A minibinder for TnpV

The binder covers a surface of the Eubacterium transposon-encoded protein TnpV where a glycine-rich turn between helices lies beside the C-terminal tail. This patch offers hydrophobic side chains, exposed backbone and several acidic groups. All structures and binding effects described here come from computation, not from measurement.

Target sequence: MEKEKKTILEEIAPELQYVQNGDYRIPNIIDSSSKKVKKLNHWGHQYAEYFRGILKGGPYDFALMEGVLNQRCYEVGERAEEMYQSIYRRMCQEEKIEEIKKTDYRRAVALLEKIQSEATEVVLQEVVYDNDLDWLPEA

Starting binder: MRAFEEAETEEEKLAAIREGADVLWRIIRSGDEEALRQAIERIERVAKGQSPPVRRALNLLVKLAERKLARLSQ

This is the structural model for those sequences.
């Protein structure tokens, strides 16, 4: 299960993610005031990788040195989770999932997978892949 | 952006964008307003017709440059 179902694995085996996060997937934050480093949810990690994947080097290092990157990733991650849960609940109500579960369980599972996929895509596009830079100090 | 023009895959284009981000950062640190305007114009031209992930990445570069340009123009 852990080998190829990474989304489910990430939810089922959080201790594997803690070991991965203990290896600082958010790169090498050498910050003597690390008491304020916040643990990122998976959306926050995705934003961190998005930002790093495009602006690796100068801008990324600058955000790390200014001590603002972790907080930004955390805020994006929390906003993304809130939007995801809102979309997921609304779509489940619209599809009447609780009723379908009673009459056609396989169809309910397929609809839930579709809902999760569609909600994820909306959140990635609307919240995680965010080009706003107002949070970044001026260099 | 020469490496971007030679790139054929989306991953190659994104790698070229990362190299372009380093060049852009140097221009931003230099404060060369004309170089920034030219970089923005070129990036926006290249972004036309690109796939959504590539366009988004290029638009992030534009936003970074526009931020500096706005400060220099004030």
């Amino acid at each position: 299960m852990e080998k190829e179902k990474k989304t489910i694995l990430e939810e089922i085996a959080p201790e594997l993610q803690y070991v991965q996060n203990g290896d600082y997937r958010i790169p090498n934050i050498i910050d003597s005031s690390s008491k304020k480093v916040k643990k990122l949810n998976h959306w926050g990690h995705q934003y961190a990788e998005y930002f790093r994947g495009i602006l690796k080097g100068g801008p990324y290092d600058f955000a790390l040195m200014e001590g603002v990157l972790n907080q930004r990733c955390y805020e994006v991650g929390e906003r993304a989770e809130e939007m995801y849960q809102s979309i997921y609940r609304r779509m489940c109500q619209e599809e009447k999932i609780e009723e379908i579960k009673k009459t056609d369980y396989r169809r309910a599972v397929a609809l839930l997978e579709k809902i999760q996929s569609e909600a994820t895509e909306v959140v990635l596009q609307e919240v995680v892949y965010d080009n706003d830079l107002d949070w970044l100090p001026e260099a | 952006m020469r490496a971007f023009e030679e790139a054929e895959t989306e991953e190659e284009k994104l790698a070229a964008i990362r190299e372009g981000a380093d060049v852009l950062w140097r221009i931003i640190r230099s404060g060369d307003e004309e170089a920034l305007r030219q970089a923005i114009e070129r990036i926006e031209r290249v972004a036309k017709g690109q796939s959504p992930p590539v366009r988004r990445a290029l638009n992030l570069l534009v936003k970074l440059a526009e931020r500096k340009l706005a400060r220099l123009s004030q």

On the binder's helix 2, R18 meets the target's G53 and I54, while W25 rests against G58, P59, F62 and A139. On helix 4, A57, L60 and L64 cover the target's I54, L55, P59 and L133, flanked by the binder's R56 and R67. Each variant is made from, and compared with, the best design so far, called the template. Changes are always to binder residues.

1. Weaker or stronger: the binder with W25→V/L64→I/R67→V? Result: far weaker in the prediction, with no reliable bound arrangement. In the template, W25 spans the target's P59 and F62, L64 touches P59 and L133, and R67 hydrogen-bonds to the tail backbone at L133, L136 and P137. Valine probably cannot match the reach of tryptophan or arginine, though no single change can be blamed.

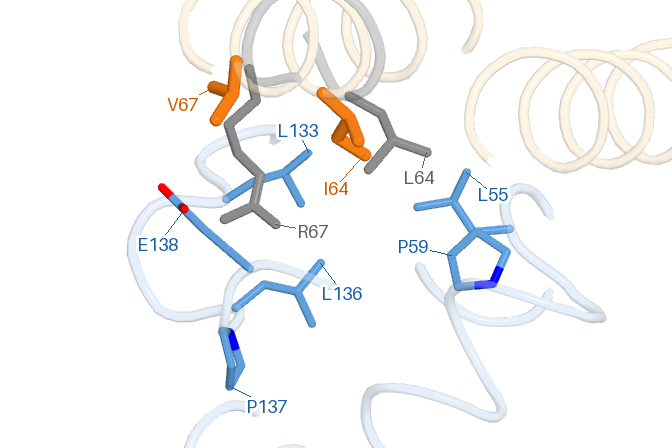
L64→I/R67→V overlaid on the template's pose near target P59, L133 and L136, with old side chains gray, new ones orange and target residues blue. Here and below, any dashes link polar atoms that lie close in one sampled model; the text goes by what most predictions agree on, which may be fewer bonds.

2. Can you tell me whether R18→F/L61→Y/R67→Y improves affinity? Result: no, predicted affinity drops sharply, and the binder cannot be placed with confidence. Both arginines donate hydrogen bonds to target backbone in the template, while L61 only grazes the target's I54 and L55. The aromatic replacements may sacrifice those bonds while adding awkward bulk.

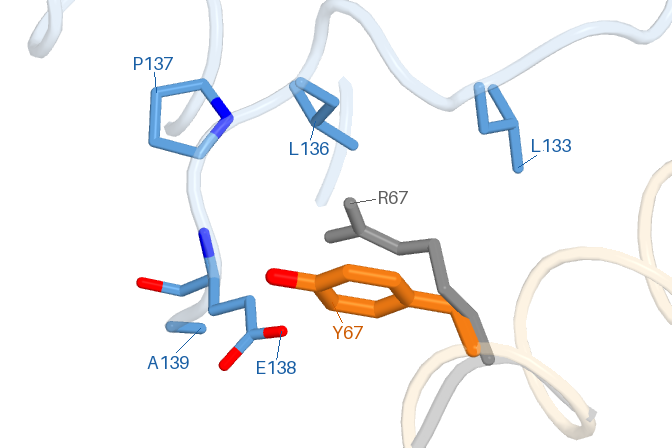
R67→Y overlaid on the template's pose beside target L133, L136, P137 and E138.

3. Does R18→N/N59→D/K63→R bring about stronger binding than the template's? Result: yes, stronger binding is predicted. N18 hydrogen-bonds to the target backbone at I54 and K56 instead of G53. D59 turns a glancing contact with the target's N131 into a hydrogen bond, and R63 leans on N131 where lysine met L133. Better polar pairing plausibly helps, and the changes pass together into the new template.

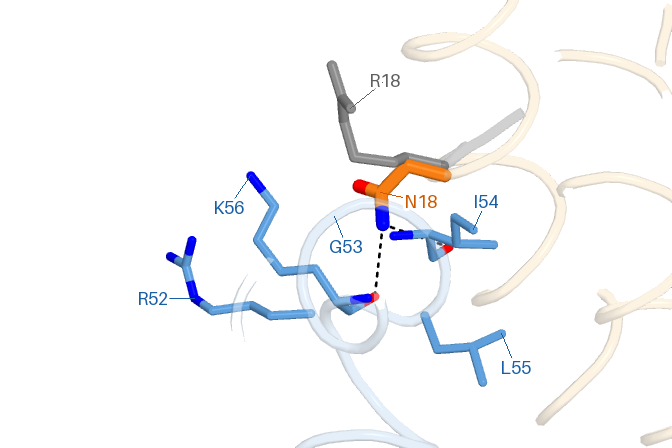
R18→N beside target G53, I54 and K56.

4. Hypothetically, would W25→L/L60→Q/R67→Y make binding worse or better? Result: much worse, as modelled, and no convincing complex emerges. The template's L60 sits among the target's I54, L55, N131 and L133, a largely greasy setting that probably disfavors glutamine. The variant also gives up the broad ring of W25 and the charge of R67, which here pairs with the target's E138.

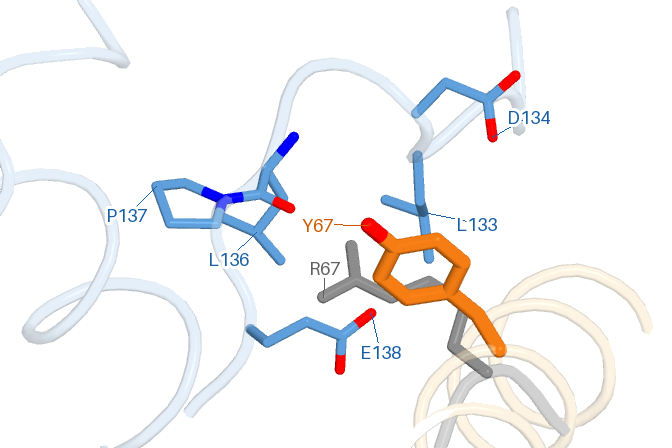
R67→Y superimposed on the template's pose near target L133, D134, L136 and E138.

5. Does A57→D/L60→N/R71→E strengthen binding? Result: no, computed binding gets far weaker, leaving the binder's position uncertain. In the template, A57 and L60 both contact the target's I54, and R71 lies against its E138. Burying polar groups on a hydrophobic patch could be costly, as could bringing like charges together.

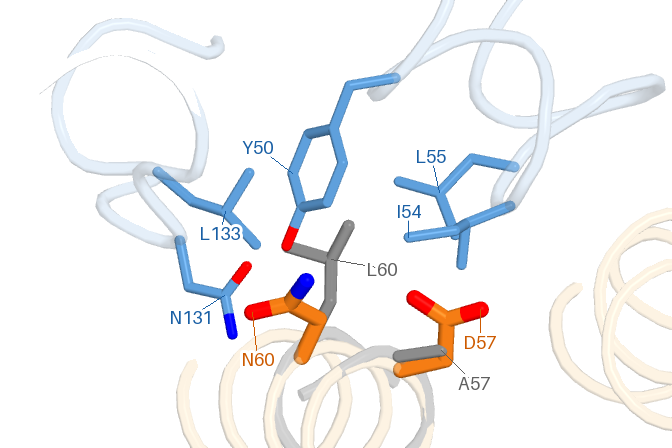
L60→N/A57→D overlaid on the template's pose near target I54, L55, N131 and L133.

6. Weaker or stronger: the binder with N18→R/D22→S/W25→F? Result: predicted to be much weaker. R18 touches the target's G53 but lacks asparagine's backbone bonds, and S22 loses aspartate's bond to G58. F25 keeps G58 and P59 but no longer reaches F62 or A139. Helix 2 seems to loosen along its length, and the binder's R67 also stops packing against L133.

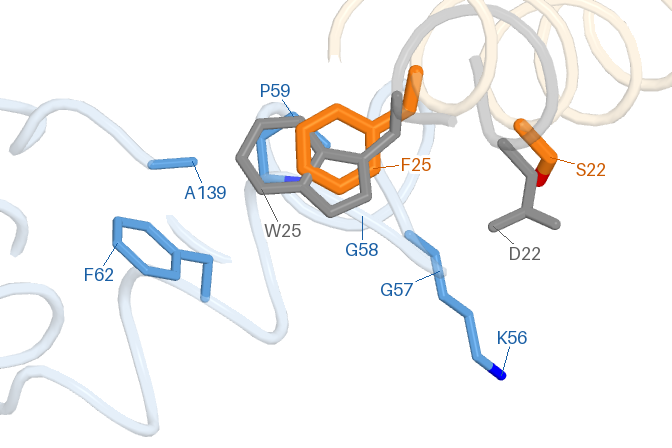
W25→F/D22→S beside target G58, P59, F62 and A139.

7. Would you tell me whether R56→M/L60→Y/L64→K improves affinity? Result: no, expected affinity falls steeply, and no trustworthy binding mode remains. The template's R56 lies against the target's Y50 and Y129 and hydrogen-bonds to Q125, a bond methionine cannot reproduce. Lysine would also bring charge toward the target's nonpolar P59 and L133, and tyrosine may crowd the site of L60.

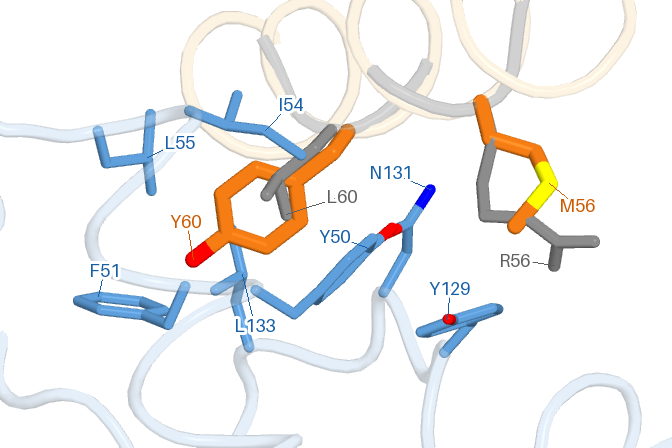
R56→M/L60→Y laid over the template's pose near target Y50, I54, Y129 and N131.

8. Does N18→Q/A21→S/D22→G give stronger binding than the template? Result: yes, modelled binding is stronger. Q18 hydrogen-bonds to the target backbone at R52 and G53. S21 retains alanine's contact with L55 and adds bonds to the backbone of I54 and G57, while G22 gives up the bond to G58. The gains along the turn apparently outweigh the losses, and this variant becomes the template.

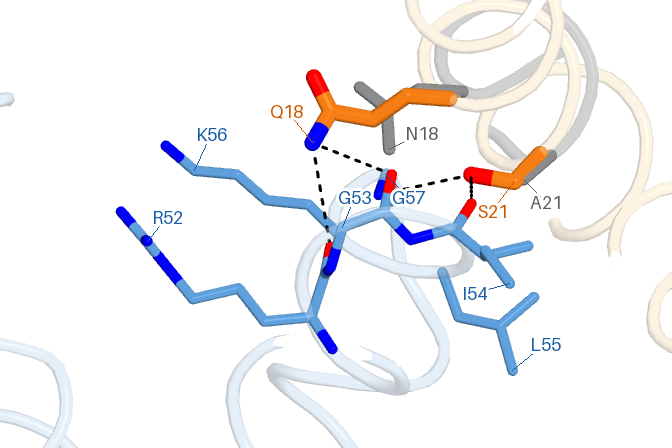
N18→Q/A21→S beside target R52, G53, I54 and G57.

9. Suppose we make S21→P: is binding worse or better? Result: far worse by prediction, with no dependable placement on the target. Proline lacks the hydroxyl that lets serine bond to the target's turn. It also lacks a backbone NH, so it probably distorts helix 2.

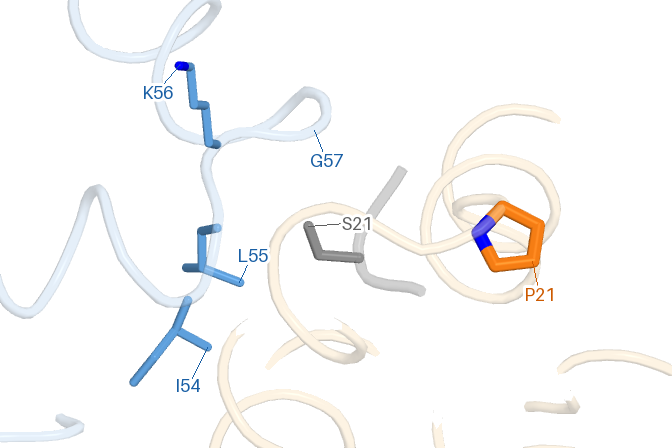
S21→P overlaid on the template's pose beside target I54, L55, K56 and G57.

10. Does G22→V strengthen binding? Result: yes, it strengthens predicted binding. Valine settles against the target's G57, which glycine hardly reached. Nearby, the binder's Q18 trades its bonds to R52 and G53 for a backbone bond to K56 and contact with I54, while S21 loses its bond to G57. Closer packing and a less flexible helix may explain the gain, and V22 joins the template.

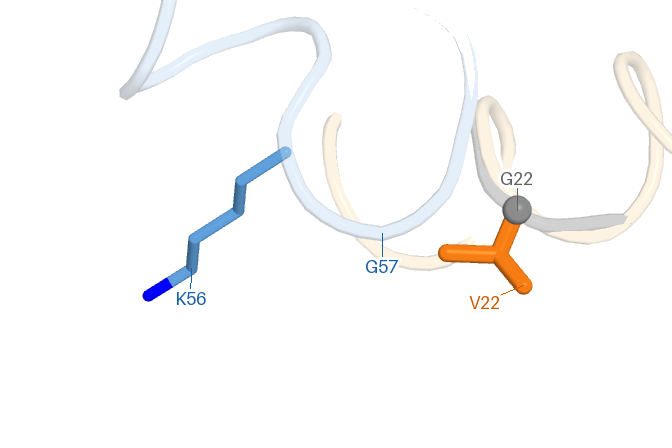
G22→V beside target K56 and G57.

11. Weaker or stronger: the binder with D59→N/L60→V/R67→W? Result: much weaker, as computed. N59 still bonds to the target's N131, but V60 falls short of L133. W67 spreads across F62, L136, E138 and A139, yet forfeits arginine's backbone bonds to L133 and P137. The binder's Q18 and W25 also lose contacts, and the added aromatic surface apparently cannot compensate.

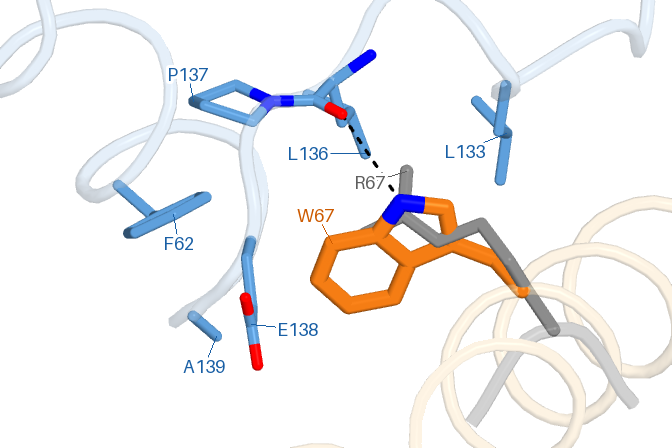
R67→W among target F62, L133, L136, P137, E138 and A139.

12. Can anyone say whether Q18→N/R56→E/K68→R improves affinity? Result: no, predicted affinity drops greatly, and the complex is no longer well defined. N18 was tolerated in an earlier template, and K68 has no consistent target contact. Suspicion therefore falls on replacing R56, with its hold on the target's Y50, Q125 and Y129, although that change is not isolated.

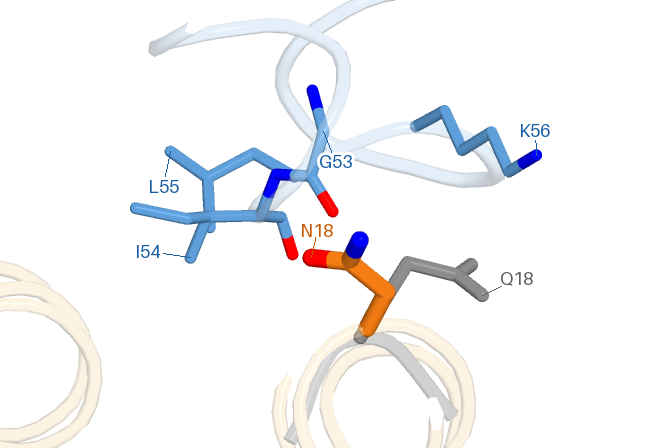
Q18→N superimposed on the template's pose near target G53, I54 and K56.

13. Does Q18→W bring about stronger binding than the template's? Result: no, modelled binding weakens severely, without a credible docked structure. Glutamine fits against the target's G53, I54 and K56 and bonds to the K56 backbone. A rigid indole is probably too bulky to follow this turn in the same way.

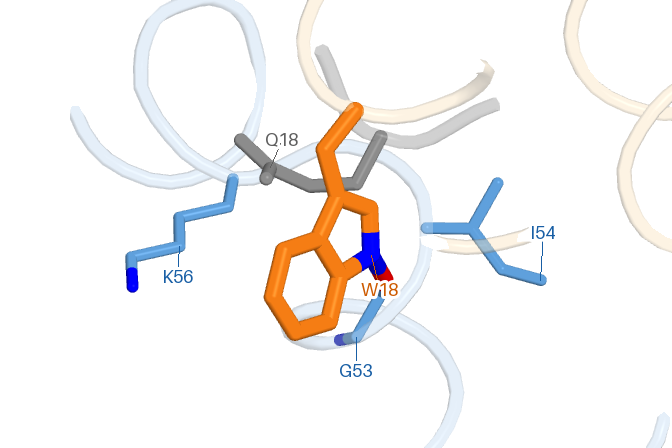
Q18→W beside target G53, I54 and K56.

14. Would M1→D/Q18→R/V22→D make this binder worse or better? Result: far worse in the prediction. Position 1 has no stable target contact either way. R18 bonds to the target backbone at G53 instead of K56, D22 exchanges packing at G57 for a bond to G58, and S21 gains a bond to K56. These contacts look reasonable and do not explain so large a loss.

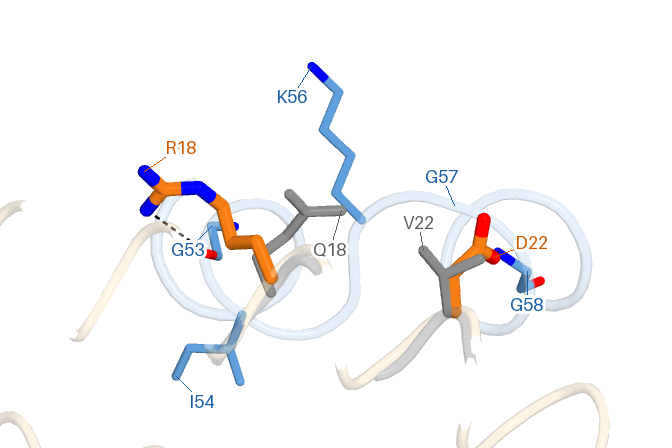
Q18→R/V22→D beside target G53, K56, G57 and G58.

15. Does W25→H/A57→V/R63→V strengthen binding? Result: no, binding is expected to be far weaker, and no reliable pose is found. Histidine offers the target's P59 and F62 a smaller, more polar ring. V57 may crowd the target's I54, and V63 may be too short to reach N131. Any of these could contribute.

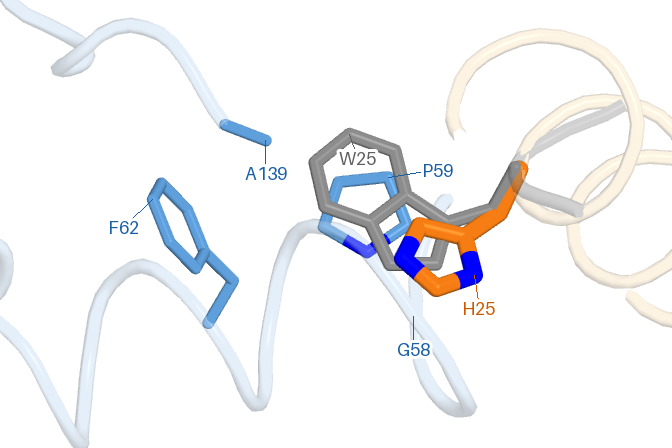
W25→H overlaid on the template's pose near target G58, P59, F62 and A139.

16. Weaker or stronger: the binder with Q18→R/D59→L/L60→F? Result: much weaker, as modelled. F60 adds contacts with the target's Y50 and F51, and the binder's R63 leaves N131 for L133 and a salt bridge with D132. However, L59 cannot hydrogen-bond to N131, and R18 lets go of K56. Those losses, or strain from the larger ring, may outweigh the new contacts.

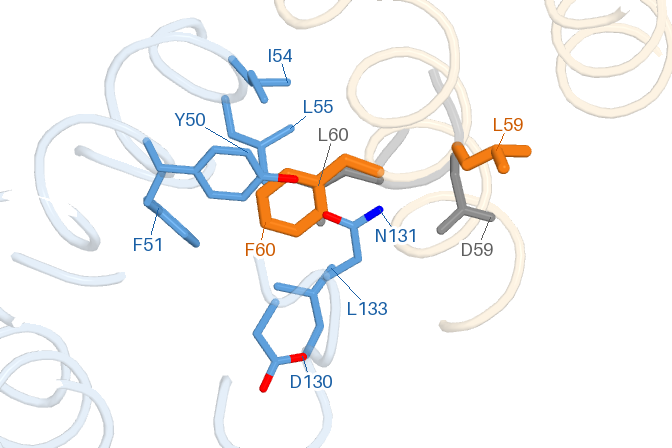
L60→F/D59→L among target Y50, F51, I54, N131 and L133.

17. Could you tell me whether L64→F improves affinity? Result: no, computed affinity drops, though less drastically than in the earlier losses. Phenylalanine keeps leucine's contacts with the target's P59 and L133 and adds L136. The contacts alone do not account for the decline; perhaps leucine's shape fits this space better.

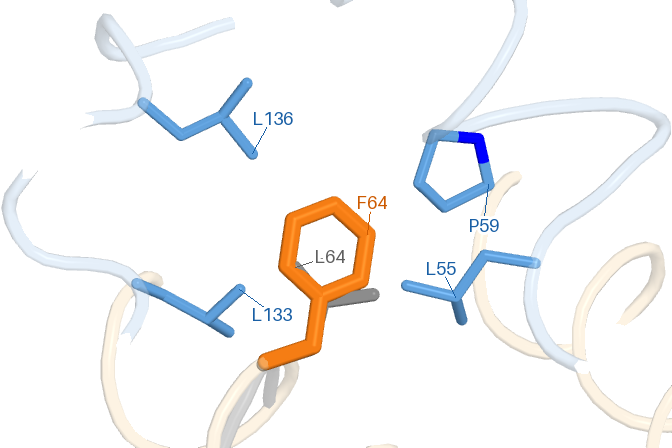
L64→F beside target L55, P59, L133 and L136.

18. Does V22→S/W25→F/R63→K produce stronger binding than the template? Result: no, predicted binding weakens greatly. S22 only brushes the target's K56 and G57, F25 loses F62, and the binder's Q18 shifts its bonding back to R52 and G53. K63 still touches the target's N131, so reduced packing by helix 2 is the likelier cause.

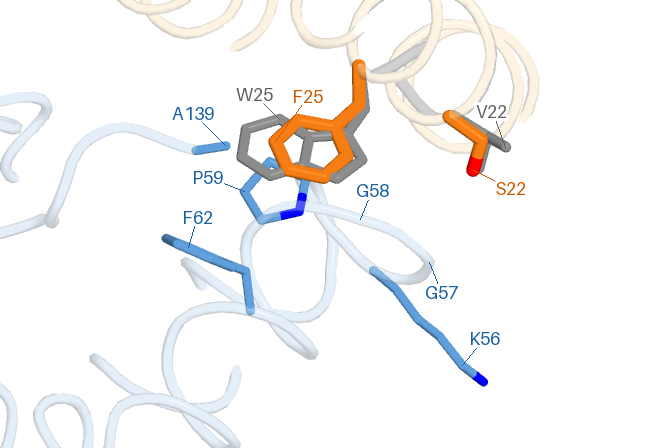
W25→F/V22→S beside target G57, G58, P59 and F62.

The best design is variant 10, which is predicted to bind far better than the starting binder. Relative to the start, it carries R18→Q/A21→S/D22→V/N59→D/K63→R.

Final binder: MRAFEEAETEEEKLAAIQEGSVVLWRIIRSGDEEALRQAIERIERVAKGQSPPVRRALDLLVRLAERKLARLSQ

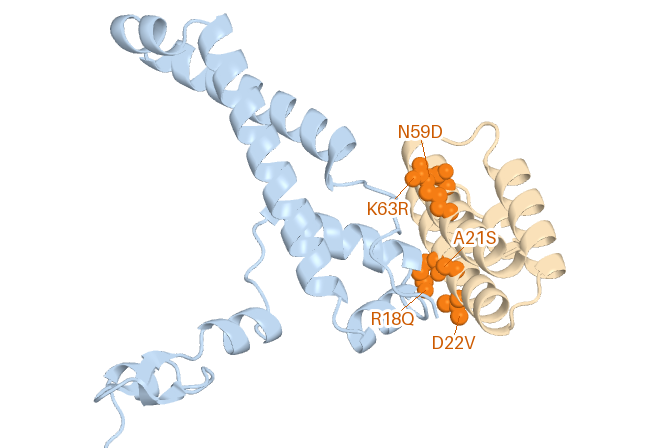
The final complex, with the target pale blue, the binder pale orange and side chains that differ from the start as orange spheres.

What, then, does this target want? On the binder's helix 2, the predictions favor modest polar side chains that bond to the exposed backbone of the target's turn, namely Q18 and S21. Beside them they favor V22 against the target's G57, the only gain traced to a single change, and the large ring of W25 across P59 and F62.

On helix 4, they favor a compact aliphatic center of A57, L60 and L64 over the target's I54, L55, P59 and L133. Polar binder residues surround it: R56 reaches Y50, Q125 and Y129, D59 and R63 meet N131, R67 bonds to the tail backbone, and R71 pairs with E138. Every variant replacing W25, R56, L60 or R67 fares far worse, although each carries other changes too.

The predictions argue directly against tryptophan at binder position 18, proline at 21 and phenylalanine at 64. More tentatively, they discourage polar groups in the hydrophobic center, smaller side chains at 25 and loss of the flanking arginines. Extra contact from a larger side chain is no guarantee of better predicted binding; fit and well-placed hydrogen bonds appear to matter more.